# Fitting a minibinder to an ASCH domain, swap by swap

The surface this binder covers is a mix of exposed strands, helix ends and loops, with nonpolar patches lying beside charged side chains. It belongs to an ASCH domain protein from Actinomycetes, possibly one domain of a longer chain. Every structure here is a model, and every gain, loss or tie is a computed estimate, not a measurement.

Target sequence: MQTIGFHPDYLEPVRAGTKVTTVRYREDMVVGPAELVFDTQPTIALTGEVTGVRRTRLDELTDADARADGFADRDALIERLRTVHYPDLPDDADVTVVYFRADGPA

Starting minibinder, 93 residues: SRLRRLSSLFNQIGAMLDSGGNFDPRELLRVARELYREVGKANLNEYQAEQHRRYEEGMRAVERYFRRNGYISLEVLREFKVIFLHLRYSFFF

Structure prediction before any mutation:
């Protein structure tokens, strides 16, 4: 079963259902079961499922894509990706939008 | 899982780096080497592999500094923290 690592900031949005995608750079995923592992202290893991995979470019991401990722707009998403995760991410980067569902809290 | 183990190691090192120098340098280096080894067992993508290489260089620089001086300066810790966080966030987005 594949695993998806998440920054601690995303635990609440994922649990709340306001973050239903994650944008990955140079990472491949397949539709199917997944363990969602949050880098909290202590570590939290949820079960879930990758429901879709869409390959696109960073400069083709939309405000709708950002909202699915839990951000207000495209600029907020890009800023987060570049400041926290990928400081040298080019505008024309090939990215993967991973669609997922987290199992409920109980 | 390997991600859970990595998260635990990242948390241990992060706590030491955030302590303002209140840690045993030998413990930092022991856990830093363990993190290096555990990351090396993973099936790394291209970005993660680059961060793993940079992390090794940073870790070895800290080791050399400590061997030479008997302590680790806050400036060296600050520089290591940058490299450490890039590795950490190559796994946890």
């Amino acid at each position: 079963m594949q695993t998806i690592g998440f920054h601690p900031d995303y635990l609440e949005p994922v649990r709340a259902g306001t973050k239903v995608t994650t944008v990955r750079y140079r990472e491949d995923m397949v539709v199917g079961p997944a363990e969602l592992v949050f880098d909290t202290q202590p570590t939290i893991a949820l079960t879930g499922e990758v429901t879709g995979v869409r390959r696109t470019r960073l400069d083709e991401l939309t405000d709708a894509d950002a909202r699915a990722d839990g951000f207000a707009d495209r600029d907020a998403l890009i800023e987060r990706l570049r400041t926290v995760h990928y400081p040298d991410l080019p505008d024309d980067a090939d990215v993967t939008v991973v669609y997922f569902r987290a199992d409920g809290p109980a | 899982s390997r991600l859970r183990r990595l998260s635990s190691l990242f948390n241990q090192i992060g706590a030491m780096l955030d302590s303002g120098g209140n840690f045993d340098p030998r413990e930092l280096l022991r856990v830093a080497r363990e993190l290096y080894r555990e990351v090396g067992k993973a099936n790394l993508n291209e970005y993660q592999a680059e961060q793993h290489r940079r992390y090794e260089e940073g870790m070895r620089a800290v080791e050399r500094y400590f061997r030479r001086n008997g302590y680790i300066s806050l400036e060296v810790l600050r520089e290591f923290k940058v490299i450490f966080l890039h590795l950490r966030y190559s796994f946890f987005f």

The binder's helix 1 lies along target V37 to T43, helix 3 meets target R26 and Y86, and helix 4 and the tail reach target G5 to H7 and V84 to P87. A script picks the swaps, always in the binder, and each variant is built on the current lead, the best design so far.

## 1. H86→Y

Is predicted binding lower or higher after H86→Y?

Result: Essentially the same. In helix 4, tyrosine rests against target P87 just as histidine does, so either ring seems adequate. Binder S7 loses touch with target T43, and the starting design remains the lead.

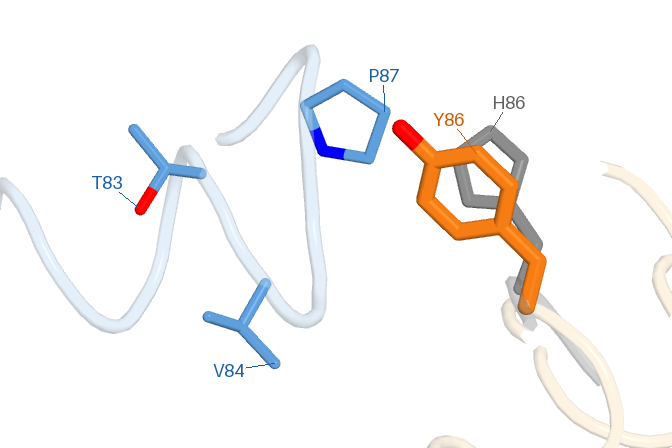
H86→Y near target T83, V84 and P87, with the old side chain gray, the new one orange and target residues blue. The close-ups each come from a single predicted structure, whose polar contacts are dashed; the text goes by what most predictions agree on, which may be fewer bonds.

## 2. R88→K

Does R88→K leave modelled binding better or worse?

Result: About equal. Both positive side chains form a salt bridge from helix 4 to target D39, suggesting that charge matters more than shape here. Nearby contacts shuffle, and the lead is unchanged.

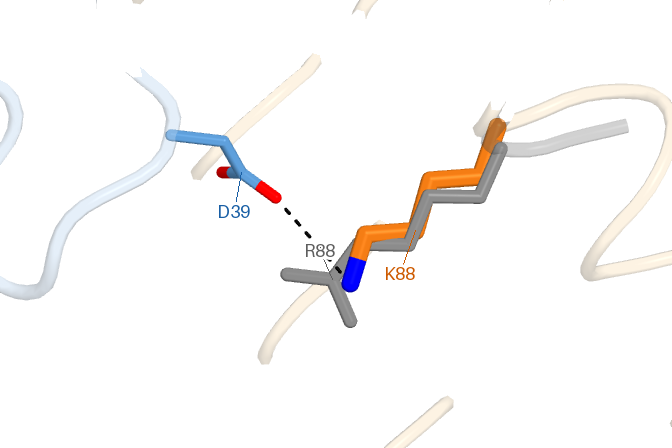
R88→K beside target D39.

## 3. S1→H and F92→G

Where does the variant with S1→H and F92→G land against the current lead?

Result: Below it, with no reliable pose predicted. In the lead, binder S1 only grazes target E35 and V37, while F92 in the tail packs against target G5, F6, V37 and D39. Losing that ring is the likelier cause, though the pairing prevents a firm verdict. Both swaps are dropped.

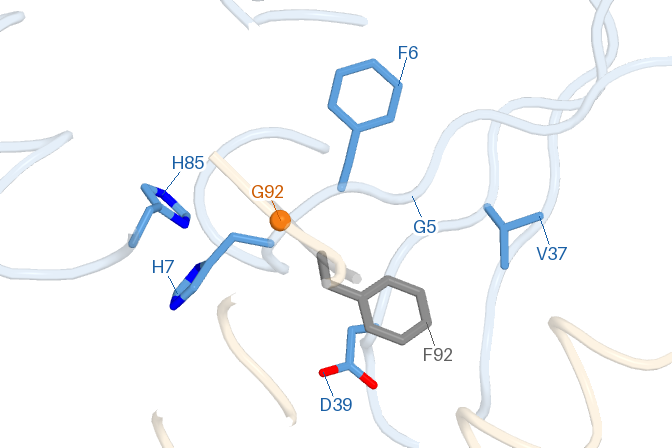
F92→G, with the variant laid onto the earlier pose, near target G5, F6, H7, V37, D39 and H85.

## 4. N11→G and R88→K

Are N11→G and R88→K together expected to favour binding?

Result: They are neutral. Glycine in helix 1 gives up asparagine's hydrogen bond to the target T40 backbone and hardly reaches Q41. Lysine keeps the bridge to target D39. Binder F92 slips off target V37 while binder E50 gains a bridge to target R26, so changes may offset each other. Neither swap is kept.

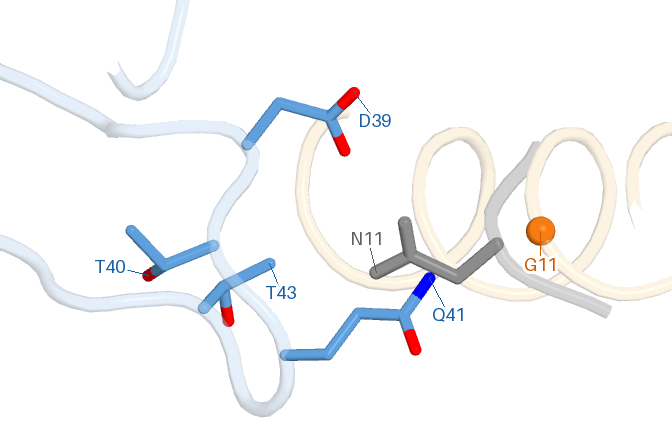
N11→G near target D39, T40, Q41 and T43.

## 5. F93→Q

Does predicted binding fall or rise with F93→Q?

Result: It rises sharply, making this the new lead. Like phenylalanine, glutamine at the binder's C-terminus packs against target R24, H85 and Y86 and makes a backbone hydrogen bond with G5. It loses the backbone bond with target H7 but gains a hydrogen bond to Y86.

A flexible amide plausibly suits these partly polar neighbours better than a bulky ring. The gain may also be spread out: binder N45, Y47 and E50 pick up target E27, Y25 and R26 respectively, even as helix 1 sheds some contacts.

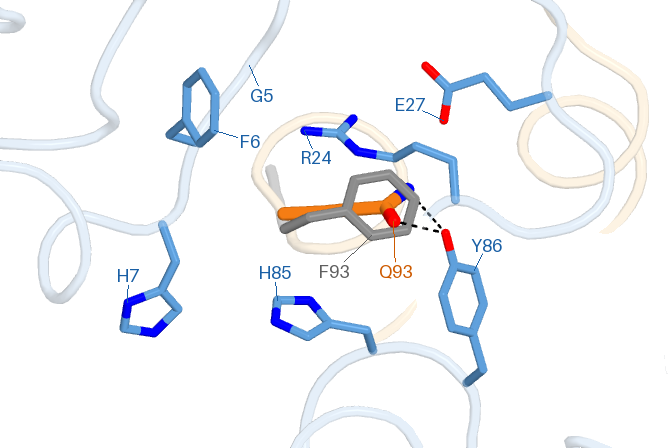
F93→Q among target G5, F6, H7, R24, E27, H85 and Y86.

## 6. E46→L

Is the binder modelled to hold better or worse with E46→L?

Result: Worse, so glutamate stays. From helix 3, it both packs against target R26 and pairs with its charge. Leucine manages only the packing, which probably explains the drop, although binder R54 also loses a bridge to target D88.

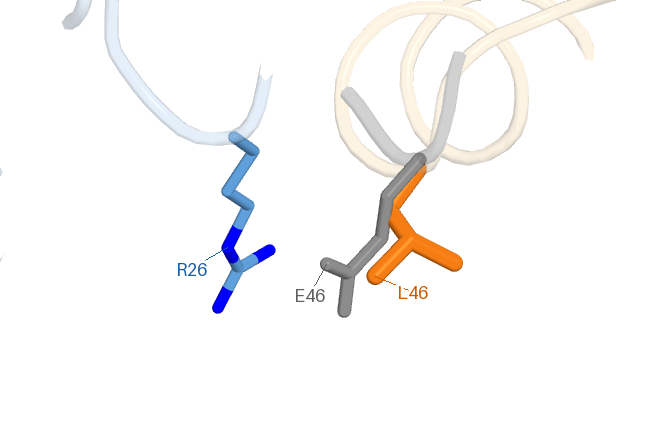
E46→L beside target R26.

## 7. N11→H and H86→R

Where do N11→H and H86→R put the design relative to the current lead?

Result: Above it in the predictions, and both carry forward. Binder N11 has been packing and hydrogen bonding with target Q41. Histidine keeps the packing, extends it to D39 and hydrogen bonds to that residue's backbone instead. Arginine takes over the contact with target P87, and binder F92 regains target V37. The broader reach at position 11 may help, but neither swap can take sole credit.

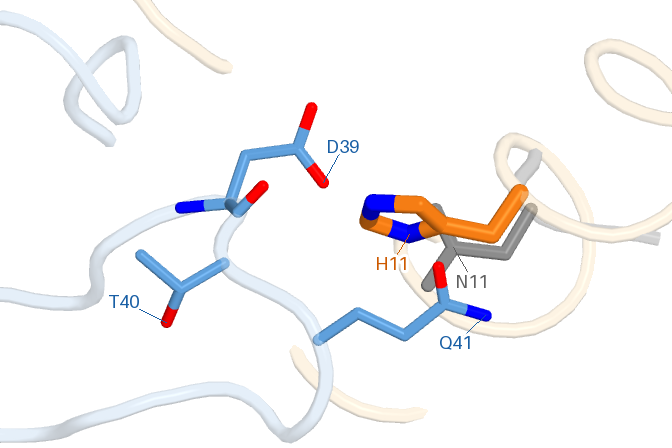
N11→H beside target D39, T40 and Q41.

## 8. N43→D

Is N43→D a favourable change in the model?

Result: Neither favourable nor harmful. This binder loop position makes no lasting target contact with either side chain, so the added charge has no evident partner. The lead stands.

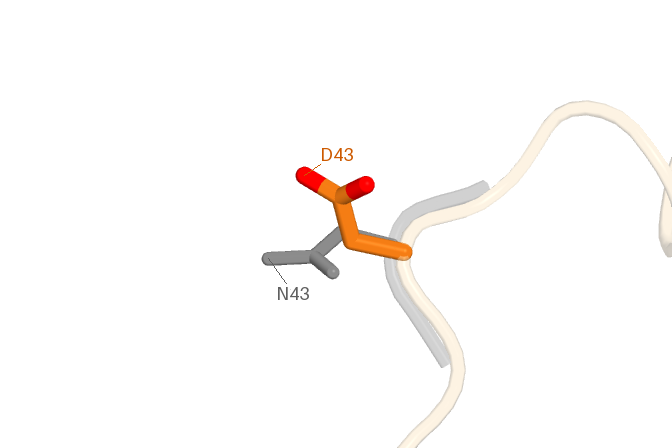
N43→D, with no target residue close enough to draw.

## 9. N45→S

Is computed binding lower or higher after N45→S?

Result: Much higher, and serine joins the lead. In the loop before helix 3, both residues pack against target E27. The difference is next door, where binder E46 and Y47 each gain a backbone-to-backbone hydrogen bond with target R26. The smaller side chain may let the two main chains settle together, so a swap can pay off through its neighbours.

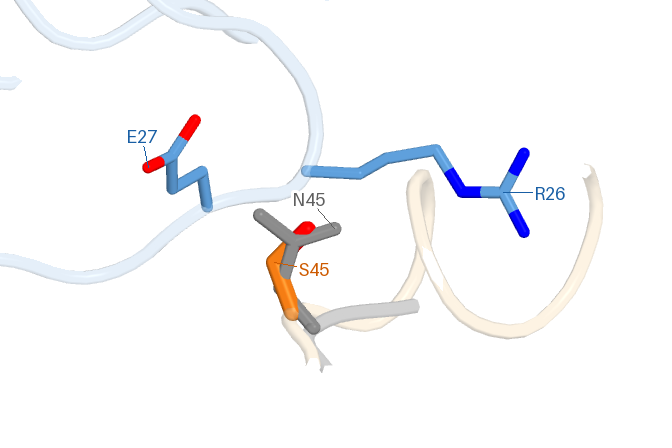
N45→S beside target R26 and E27.

## 10. E50→D

Does E50→D make for better or worse predicted binding?

Result: Neither. Aspartate is one carbon shorter but still bridges from helix 3 to target R26, whose long side chain can presumably accommodate either acid. The lead keeps glutamate.

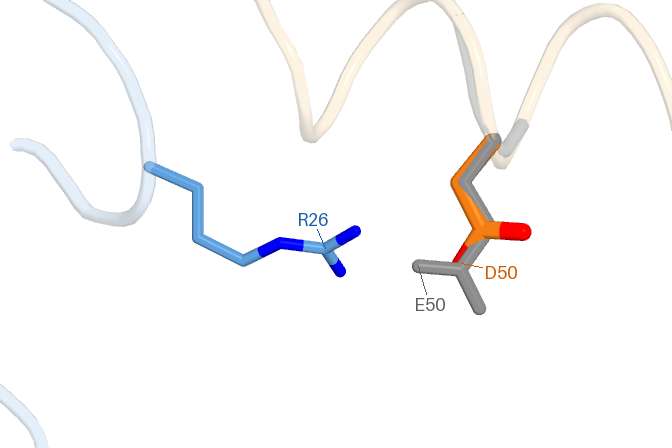
E50→D beside target R26.

## 11. R4→Y and Q93→V

How does a variant with R4→Y and Q93→V rank against the current lead?

Result: Far below it, in a different predicted pose. Binder position 4, in helix 1, trades its packing and hydrogen bond with target T43 for contact with R26. Valine leaves target G5, R24 and Y86 for a largely nonpolar patch including V23, F71, L77 and L81. A greasy terminus may encourage this move, but either swap could be responsible. Both are discarded.

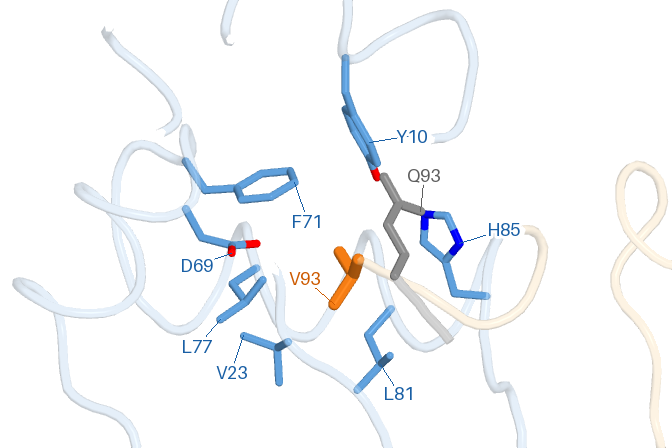
Q93→V, with the old binder laid onto the new pose, near target Y10, V23, D69, F71, L77, L81 and H85.

## 12. H11→N and Q93→P

Do H11→N and Q93→P help binding, as modelled?

Result: The pair is neutral and is not adopted. Asparagine retreats from target D39 and T40 to Q41 alone. Proline keeps target R24 and H85 but loses Y86 and G5, while it and binder F92 gain backbone bonds with target H7. Those may compensate, so glutamine's bond to Y86 does not look indispensable.

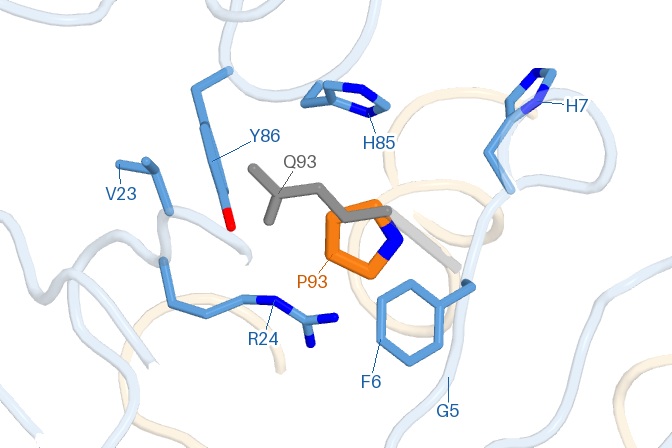
Q93→P among target G5, F6, H7, V23, R24, H85 and Y86.

## 13. F92→H

Is binding expected to be lower or higher with F92→H?

Result: Much lower, so phenylalanine stays. Histidine still meets target G5, F6 and D39 but misses V37. That contact has lapsed before without penalty, so it is an incomplete explanation. More likely, a smaller, polar ring is a poor cover for this patch of strand.

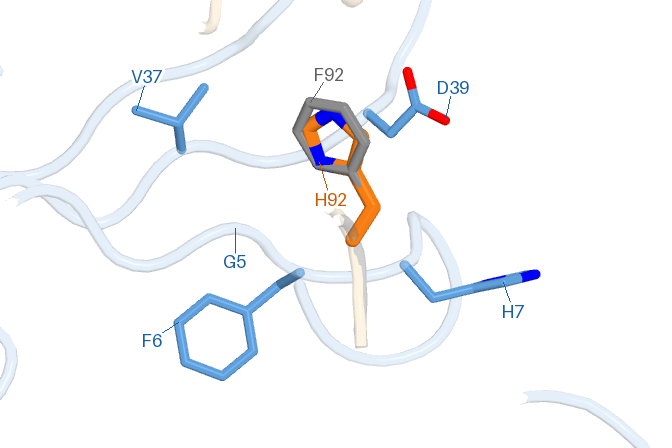
F92→H against target G5, F6, H7, V37 and D39.

## 14. R54→K

Does R54→K improve or weaken modelled binding?

Result: It looks about equal. Neither side chain at this helix 3 position holds the target steadily. Binder R4 gains a salt bridge with target E35, to no evident benefit, and the lead is unchanged.

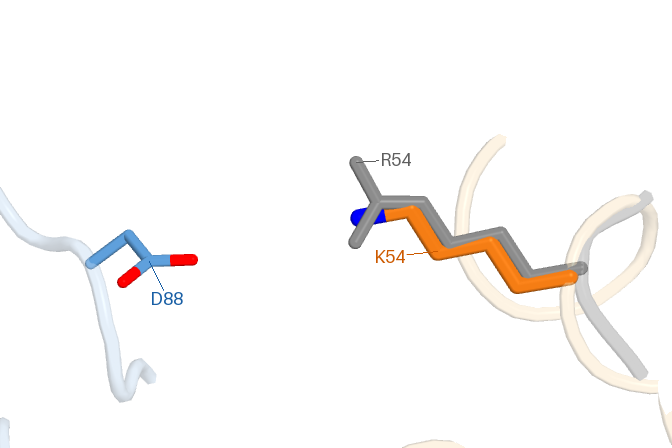
R54→K near target D88.

## 15. Q48→M

Where does Q48→M land relative to the current lead?

Result: On par, by prediction. Both residues merely brush target E27 from helix 3, probably too lightly for polarity to matter. Glutamine remains.

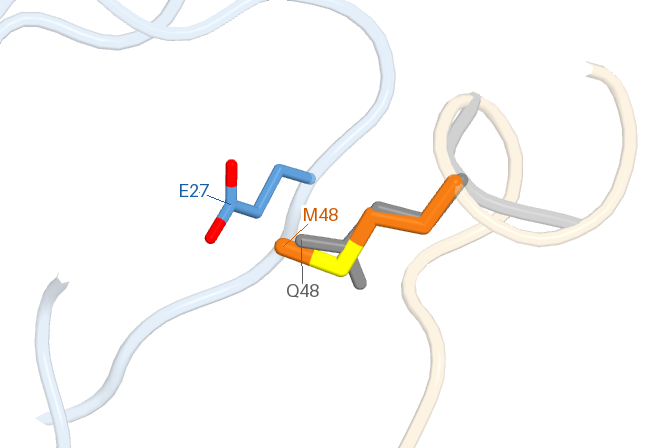
Q48→M near target E27.

## 16. L3→F and F92→L

Are L3→F and F92→L predicted to be favourable together?

Result: No, strongly unfavourable, and both are dropped. In helix 1, the new ring leaves target T3, keeps V37 and reaches G5 and D39, which binder F92 normally covers. Leucine at 92 loses target V37 but adds H7 and a backbone hydrogen bond with H85. A ring supplied from helix 1 apparently cannot stand in for F92, though the blame cannot be divided.

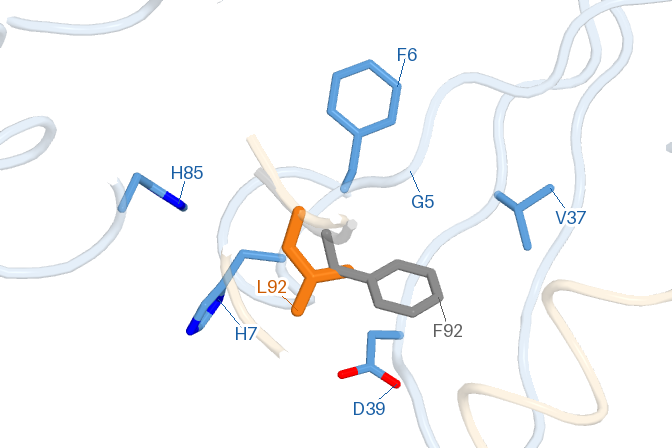
F92→L near target G5, F6, H7, V37, D39 and H85.

## 17. R4→E and R86→N

Is predicted binding lower or higher after R4→E and R86→N?

Result: Essentially the same, so the lead stands. Glutamate still packs on target T43 but loses the hydrogen bond and sits near the like-charged E35. Asparagine scarcely reaches target P87. Binder R54 regains its bridge to target D88, but the contacts do not clearly explain the tie.

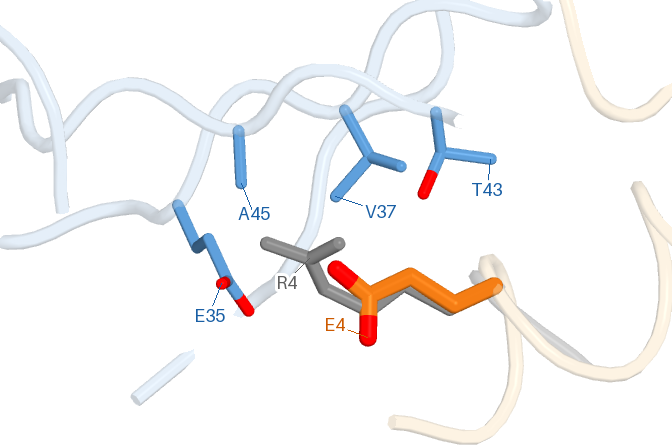
R4→E near target E35, V37, T43 and A45.

## 18. F92→V

Does F92→V leave computed binding better or worse?

Result: Worse, and it is rejected. Valine keeps target G5, F6 and D39 but loses V37. New backbone hydrogen bonds from binder positions 92 and 93 to target H85, plus a bridge from binder R4 to target E35, do not make up the difference. Being nonpolar seems insufficient without the ring's breadth.

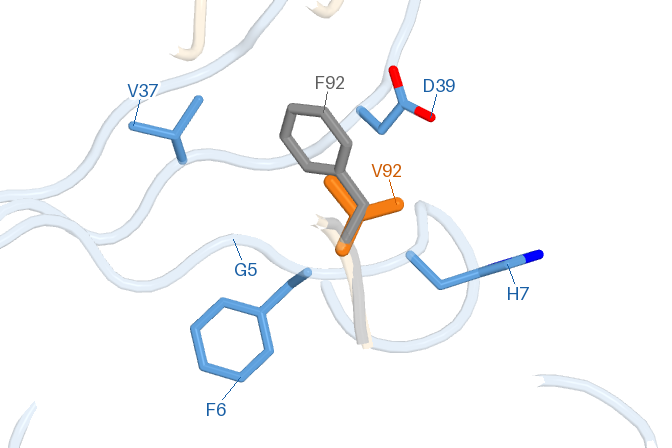
F92→V against target G5, F6, H7, V37 and D39.

## What this target wants

The best design carries N11→H, N45→S, H86→R and F93→Q. It is predicted to bind far better than the start, with a confidently modelled interface.

Final sequence: SRLRRLSSLFHQIGAMLDSGGNFDPRELLRVARELYREVGKANLSEYQAEQHRRYEEGMRAVERYFRRNGYISLEVLREFKVIFLRLRYSFFQ

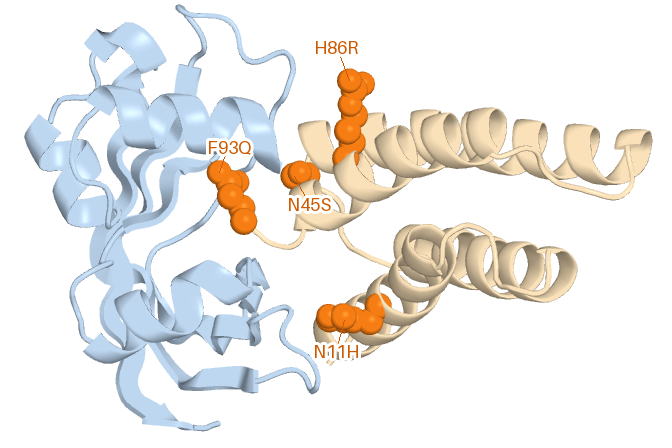
The final complex, with the target pale blue, the binder pale orange and the changed side chains as orange spheres.

The predictions favour phenylalanine at binder position 92, covering target G5, F6, V37 and D39. Beside it, they prefer glutamine to phenylalanine at 93, against target R24, H85 and Y86. Around target R26, they favour a small serine at binder 45, backbone pairing from 46 and 47, and an acid at 46. Either acid serves at binder 50, and either arginine or lysine at 88, facing target D39.

Binder H11 and R86 help as a pair, though both positions look tolerant, while 43, 48 and 54 are indifferent to the swaps tried. Binder Y47 and Y89 also carry the interface but go untested. The models argue against shrinking F92 or making it polar, replacing E46's charge with a nonpolar side chain, or combining tyrosine at 4 with valine at 93.